Q: A lone tyrosine stands among acidic residues and leucines on one helical face of the target, a non-specific serine/threonine protein kinase from an Armatimonadota bacterium. The sequences are these.

Target: MRYIQRPVGRDGVDGKGDGLAVAENECAACVELKFPCRPEYVGVARLAILGVASRMKFSYDEVEDVRLAVGEACTTSVEWAERNGKTDSQIILRSEIGQEKLVVDIFDQAGDRADDSRAGESEQESENLGALLITLLVDEVTVSPHDGGTHVRMVKYARQR

Starting minibinder: MEEEKMKEFAELMSEKLDGRDETHPKRILVSFDEKKKKLKIVVYRGIPISAYLALKEVGLGKTPPPFEKVKEFYADSLEEAKEILKEVFSQ

A model of the two together, with the target as the first chain:
């Protein structure tokens, strides 16, 4: 799920656009957390998503998988923010608890990830492994540019077992 | 070389999987076996976190039972290791 986009030309005022989800029954079990894009807050995200995922009919392993995926995604946002000089930016973690699936959206303002000439070989490998890990932990993942940063969407389905 | 890449892989994956939460034992351990010159992937299974927390709170015994080793894999290449991890996480 994408946030409502704001026009590029809204620089004069930080518009209170429709980025906030409409509370009109779209997300009865929705949790949103906004925190600084810095390493010390990634643990807060992990704790929050642990509580959210525990409300799903997930196995212990599935809850841990979601927690690891969120932690890895947030860590990647922090690393990009450091490279791009965006350490004053924020991460928005939004989760939607559905009957059949958990949808987690992570938005950052950590800048462009397309050109990574500043990363060494080991940092590149770590990021490649992190991306791989996320794809193994959840059922669907999409990564797309969004509003000066990146939007990562992860979906984990609740399965009858 | 290939050995050096395997050691780097093991170190990086261990960091991503290791110690992310002090209240949960590691579920999957990735290491480089120096004797066999292969990547080693060990899967542990433990009790559900809710059961673990309940057992700690009630105080039956000083610690919950340790995680039990369930499966062990060896990989001769990074590609093989990645396929093993895919299989491990699909369960």
């Amino acid at each position: 799920m994408r946030y409502i986009q704001r026009p590029v030309g809204r620089d004069g005022v930080d518009g209170k656009g429709d980025g906030l989800a409409v509370a009109e029954n779209e997300c009865a079990a929705c949790v949103e957390l906004k925190f600084p894009c810095r390493p010390e807050y990634v643990g807060v995200a992990r704790l929050a998503i642990l509580g959210v995922a525990s409300r799903m009919k997930f196995s212990y392993d599935e809850v841990e998988d979601v927690r690891l995926a969120v932690g890895e995604a947030c860590t990647t946002s922090v690393e990009w923010a450091e490279r791009n000089g965006k350490t004053d930016s924020q991460i928005i973690l939004r989760s939607e608890i559905g009957q059949e699936k958990l949808v987690v959206d992570i938005f950052d303002q950590a800048g462009d990830r397309a050109d990574d000439s500043r990363a060494g070989e080991s940092e590149q490998e770590s990021e490649n492994l992190g991306a791989l890990l996320i794809t193994l932990l959840v059922d669907e993942v999409t990564v797309s540019p969004h509003d000066g940063g990146t939007h990562v969407r992860m979906v984990k389905y609740a399965r009858q077992r | 070389m290939e050995e050096e890449k395997m050691k780097e892989f093991a170190e990086l994956m261990s960091e991503k999987l290791d110690g992310r939460d002090e209240t949960h034992p590691k579920r999957i351990l990735v290491s480089f076996d120096e004797k066999k010159k292969k990547l080693k992937i060990v899967v542990y299974r433990g009790i559900p976190i809710s059961a673990y927390l309940a057992l700690k709170e009630v105080g039956l015994g000083k610690t919950p039972p340790p995680f039990e080793k369930v499966k062990e894999f060896y990989a001769d290449s990074l590609e093989e290791a990645k396929e093993i991890l895919k299989e491990v996480f699909s369960q």

How do they meet?

A: Every structure and binding effect here is computed, not measured. The binder's first and third helices lie against target leucines, while its Lys16, Asp21 and Arg45 form salt bridges.

Q: The first trial makes binder substitutions K16R, F67I, K86M and F89L. Lys16 pairs with target Glu72, Lys86 and Phe89 meet the leucines, and Phe67 has no lasting contact. What happens?

A: The variant is a far poorer predicted binder, so the start remains the running best. No reliable pose emerges, and no single substitution can be blamed.

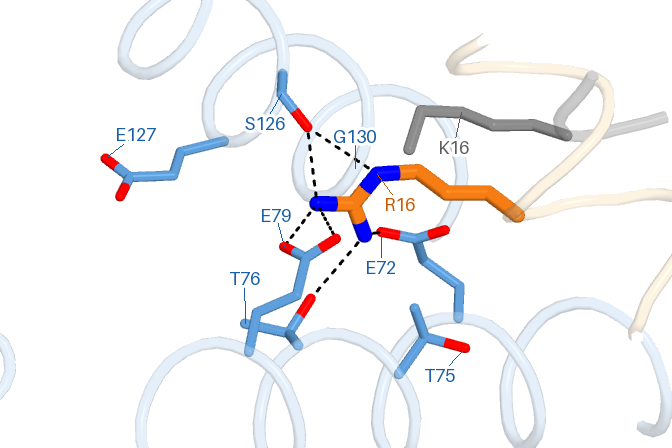
K16R near target Glu72 and Ser126, with the old side chain gray, the new one orange and target residues blue. In every panel, a dashed line is a polar contact in that particular model; some don't hold up in repeat predictions, and the text doesn't count them.

Q: What about D21Y, at the aspartate paired with target Arg67, plus F67D?

A: The pair is predicted to be tolerated, without gain, and is not kept. Neither new residue holds a contact, suggesting the salt bridge is dispensable.

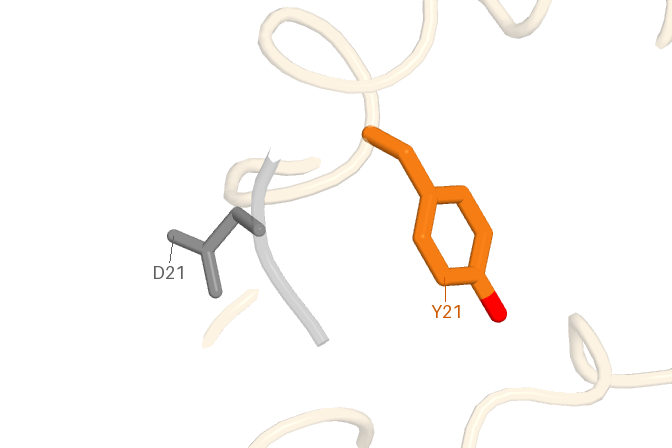
D21Y, with no target residue close enough to draw.

Q: Next come R20Y and P25T. Arg20 rests on target Leu68, while Pro25, in a loop, has no regular partner.

A: This is expected to enhance affinity greatly and becomes the running best. The pose shifts, and Tyr20 keeps Leu68 while hydrogen bonding to target Asp65. Thr25 lies against target Tyr60 and bonds to Asp61, partly through its backbone. Unlike proline, threonine offers an amide hydrogen and a hydroxyl, which probably suit this acidic patch, though the two substitutions share the credit.

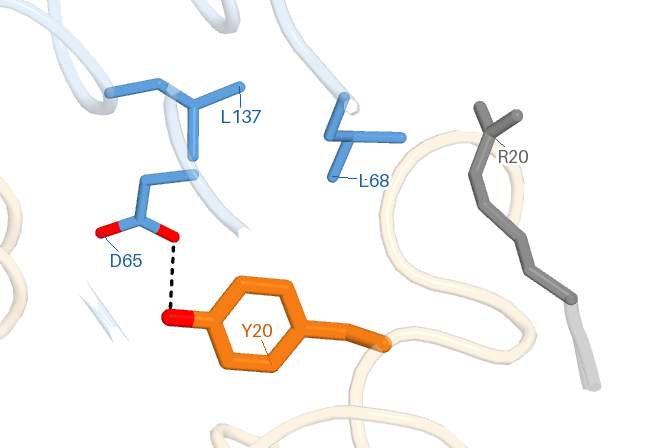
R20Y beside target Asp65, Leu68 and Leu137.

Q: And L12V, where the leucine lies against target Glu125 and Leu129?

A: It scores below the running best and is dropped. Val12 keeps Leu129 but trades Glu125 for Ser126. The shorter, branched side chain may fill the space less well, and it favors helices less.

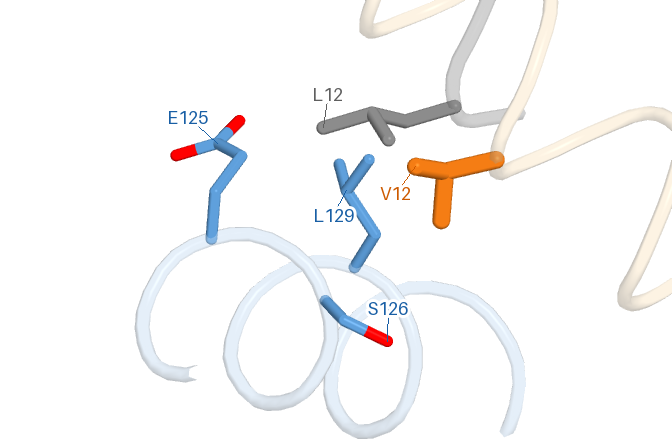
L12V among target Glu125, Ser126 and Leu129.

Q: K16H and K82M replace two lysines, one paired with target Glu72 and one resting on Leu132. How do they fare?

A: They are predicted to be severely damaging and are discarded. Met82 adds contact with target Leu136, but His16 makes only a hydrogen bond to Glu72. Losing the salt bridge to a mostly neutral histidine is a plausible cause.

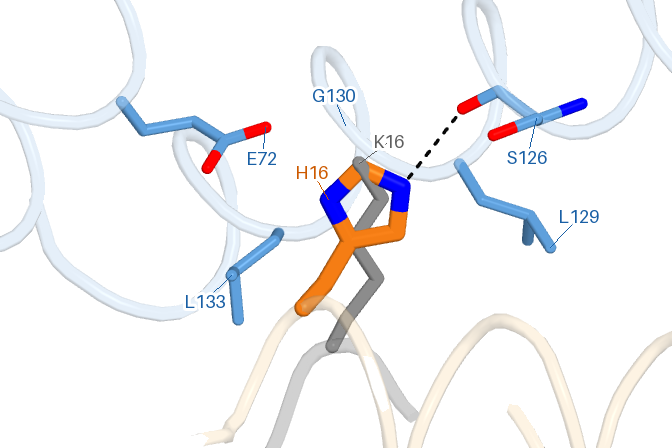
K16H near target Glu72, Ser126 and Leu129.

Q: What if K82E alone changes the lysine on target Leu132?

A: That is expected to reduce affinity, so lysine stays. Glu82 still touches Leu132, leaving the contacts uninformative. Extra negative charge may be unwelcome near this acidic face.

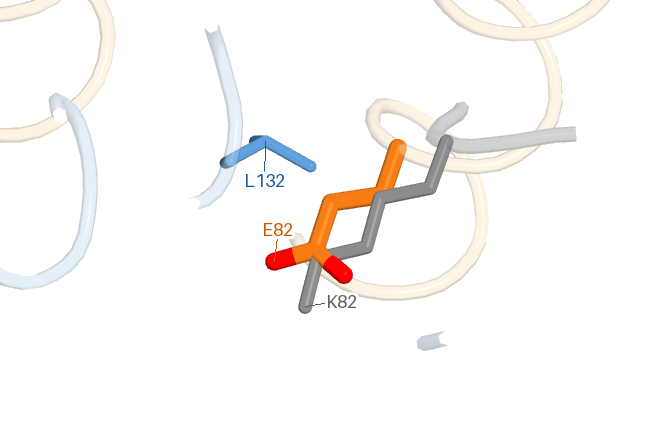
K82E beside target Leu132.

Q: Now H24R and L85M. His24 nestles against target Asp61 and Glu64 and bonds to Asp65, while Leu85 meets Leu136.

A: The result is a poorer predicted binder and is set aside. Arg24 forms a salt bridge with Asp65, but loses Asp61, as does the backbone of binder Thr25. Met85 only grazes Leu136. Close fit may matter more here than added charge.

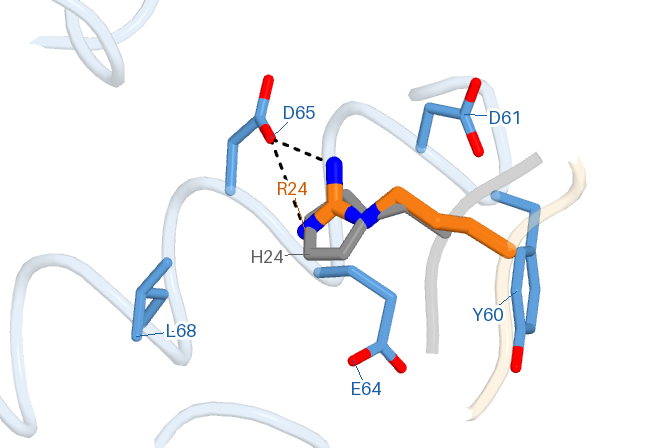
H24R among target Asp61, Glu64 and Asp65.

Q: Does S90K matter, at a serine with no lasting target contact?

A: It scores level with the running best and is not adopted. Lys90 finds no dependable partner either.

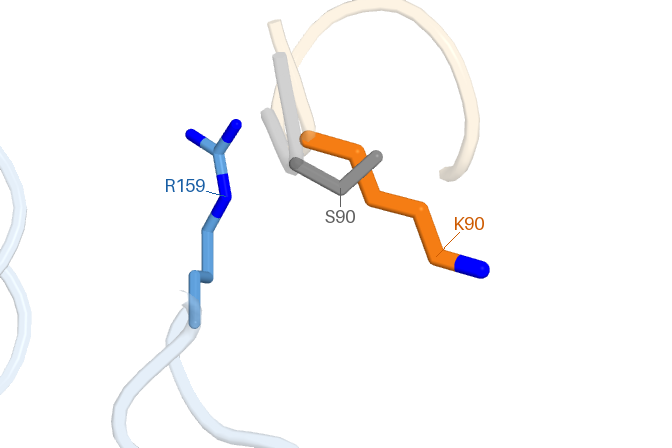
S90K with target Arg159.

Q: The following trial combines F9V, Y20T, P48D and F89L. On the target, Phe9 covers Leu129 and Leu132, Tyr20 meets Asp65 and Leu68, Pro48 touches Tyr60, and Phe89 covers Leu136 and Leu137.

A: The set is predicted to be damaging and is rejected. Leu89 keeps both partners, but Val9 and Thr20 lose theirs, and Asp48 hardly reaches Tyr60. The pose moves and binder His24 loses its hold. The smaller side chains at 9 and 20 probably cannot span the gap.

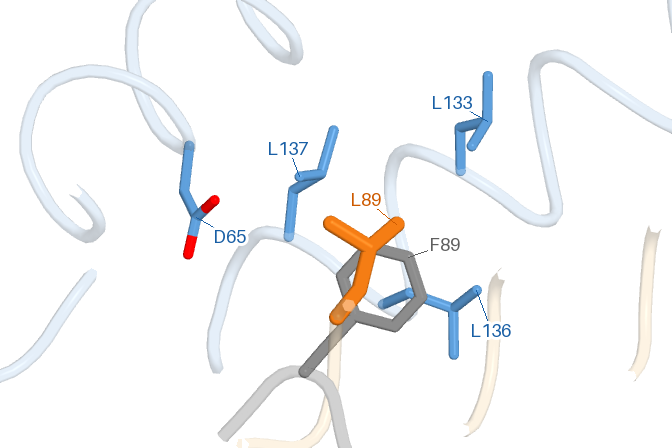
F89L near target Leu133, Leu136 and Leu137.

Q: What of K26H, K82I, L85I and F89Y? Lys26 brushes target Asp61, and the other three meet the leucine patch.

A: They score far below the running best, which stands. The complex has no trustworthy pose to explain why, although two isoleucines might weaken the binder's third helix.

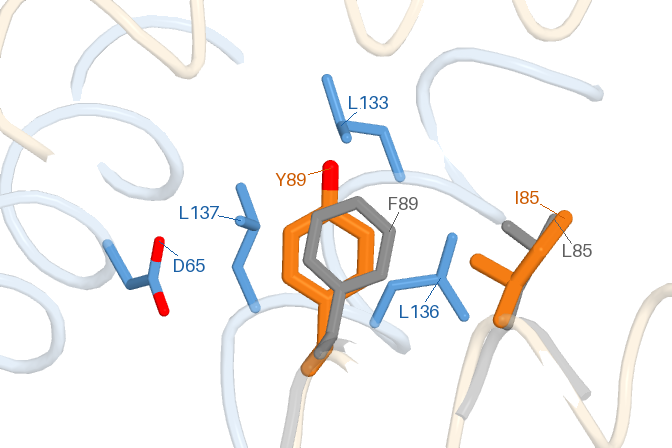
F89Y and L85I, overlaid on the earlier pose, near target Leu133, Leu136 and Leu137.

Q: And P48M, at the proline touching target Tyr60?

A: It is predicted to be tolerated but no better, so proline remains. Met48 lets go of Tyr60, which suggests this contact contributes little.

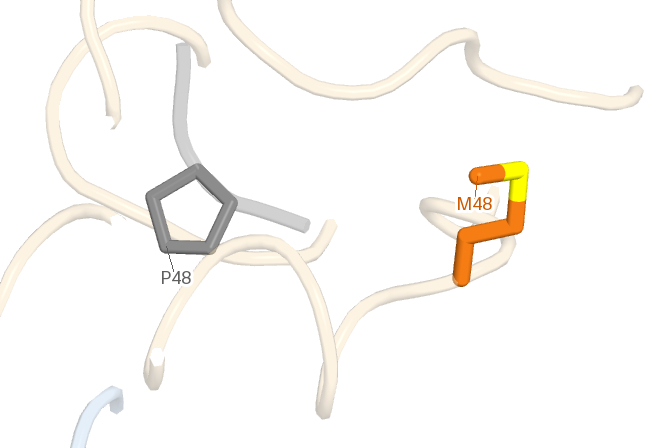
P48M, with no target residue within drawing range.

Q: M13F changes a methionine lying on target Leu129 and Leu132. What follows?

A: A better predicted binder, and the new running best. Phe13 keeps both leucines and adds Leu133 and Leu136. The broad, rigid ring probably buries more of the hydrophobic patch, and as a single substitution it takes the credit.

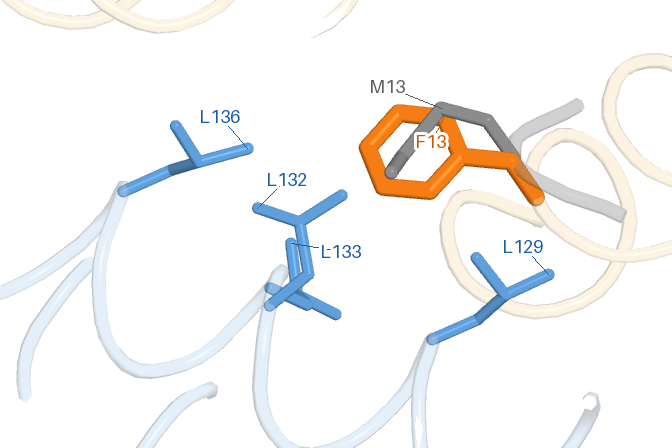
M13F against target Leu129, Leu132, Leu133 and Leu136.

Q: Then come L12Q, F13Y, K26N and K82R. Leu12, Phe13 and Lys82 all touch target leucines, while Lys26 skims Asp61.

A: These are expected to reduce affinity sharply and are abandoned. No convincing pose is found. Polar groups at 12 and 13 could be costly to bury among leucines, but that is conjecture.

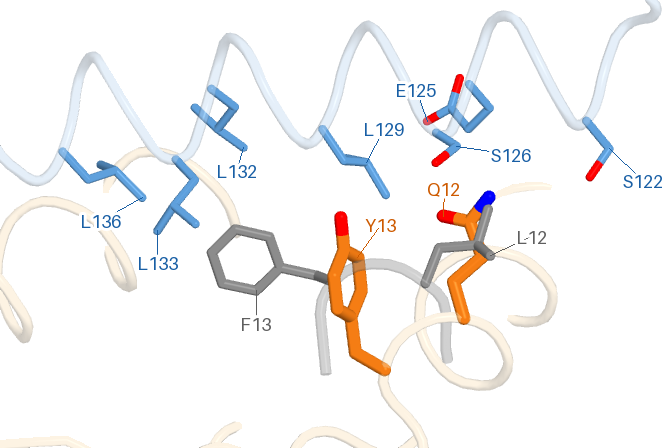
F13Y and L12Q, overlaid on the earlier pose, near target Glu125, Leu129 and Leu133.

Q: V58A alters a valine in the binder's second helix that has no persistent target contact. Any effect?

A: It scores below the running best, so valine is retained. Ala58 also stays off the target, and contacts offer no explanation. The binder's own packing may suffer.

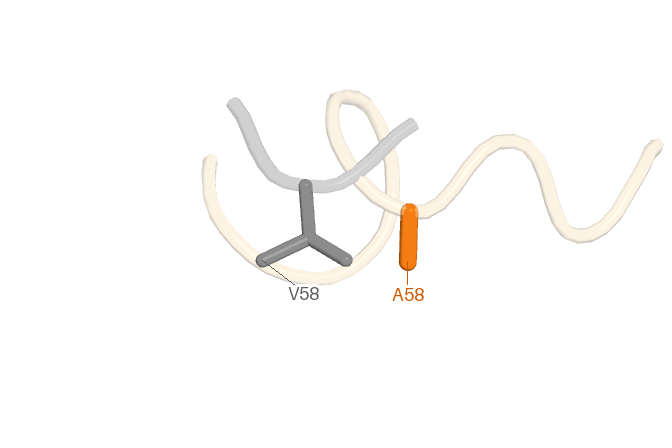
V58A, with no target residue near enough to show.

Q: How about E8K, E15K, D21N and R27M? Glu8 just reaches target Glu125, and the others now have no stable contact.

A: The combination is predicted to be advantageous and becomes the running best. Lys8 forms a salt bridge with Glu125, while the other three stay clear. Binder Tyr20 gains target Leu137, and binder Thr23 and His24 gain hydrogen bonds. Replacing like charges with a pair may help, as may a more positive binder overall, but neither effect is isolated.

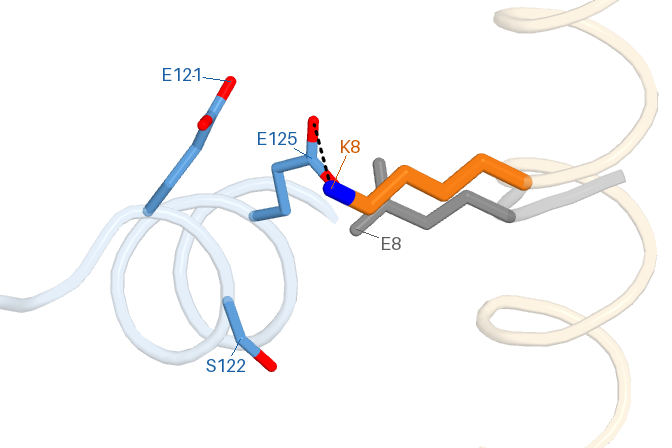
E8K near target Glu121, Ser122 and Glu125.

Q: Consider K8R, L12Y, K16R and F89Y. The lysines pair with target Glu125 and Glu72, and Leu12 and Phe89 sit on leucines.

A: This is a much poorer predicted binder and is not carried forward. The arginines keep the salt bridges, Arg16 adds target Glu79, and Tyr12 and Tyr89 bond to Glu72 and Asp65. Yet binder Phe13 loses Leu136, and Tyr89 loses Leu133. The bulkier groups may buy polar contacts at the expense of hydrophobic fit.

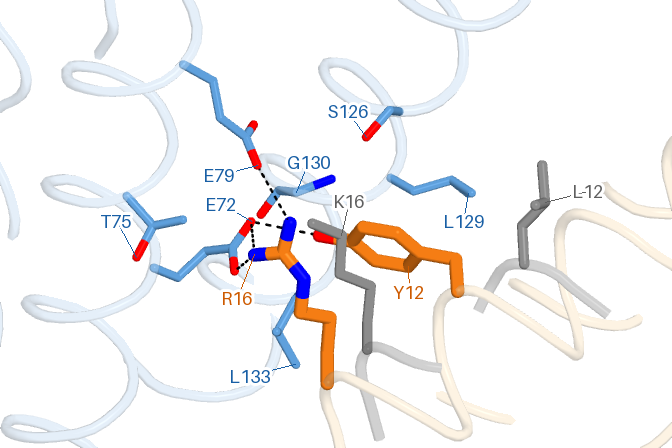
K16R and L12Y near target Glu72, Glu79 and Leu129.

Q: And D18R, at an aspartate with no consistent target contact?

A: Predicted affinity is essentially unchanged, and it is not kept. Arg18 finds no partner, and binder Thr23 loses its bond to target Glu64. Positive charge alone seems insufficient.

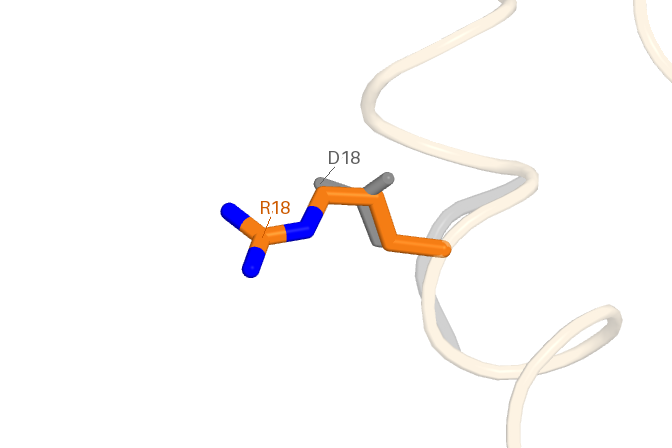
D18R, with no target residue close enough to appear.

Q: Which design is best overall?

A: The one carrying R20Y, P25T, M13F, E8K, E15K, D21N and R27M. It is a far better predicted binder than the start, with a confidently modelled interface.

Final design: MEEEKMKKFAELFSKKLDGYNETHTKMILVSFDEKKKKLKIVVYRGIPISAYLALKEVGLGKTPPPFEKVKEFYADSLEEAKEILKEVFSQ

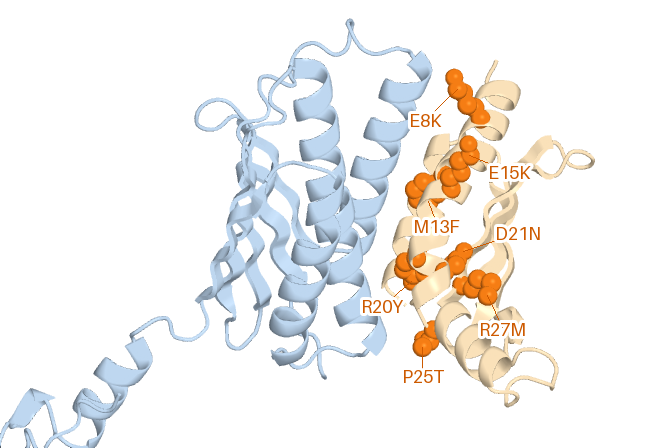
The final complex, with the target pale blue, the binder pale orange and side chains that differ from the start as orange spheres.

Q: So what does this target want from a binder?

A: The predictions favor broad hydrophobic cover for target Leu129, Leu132, Leu133, Leu136 and Leu137, supplied by binder Phe9, Leu12, Phe13, Leu85 and Phe89 and the lysine stems at 82 and 86. Binder Tyr20 extends that cover to target Leu68. Lysines at 8 and 16 suit target Glu125 and Glu72. The acidic patch of Asp61, Glu64 and Asp65, beside Tyr60, takes compact hydrogen bond donors at binder positions 23 to 25, with Arg45 supplying a salt bridge.

They disfavor valine at 12, glutamate at 82 and alanine at 58. On weaker evidence from combined substitutions, they also argue against replacing Lys16 or His24, shrinking the rings at 9 and 20, or adding polar groups at 12, 13 and 89.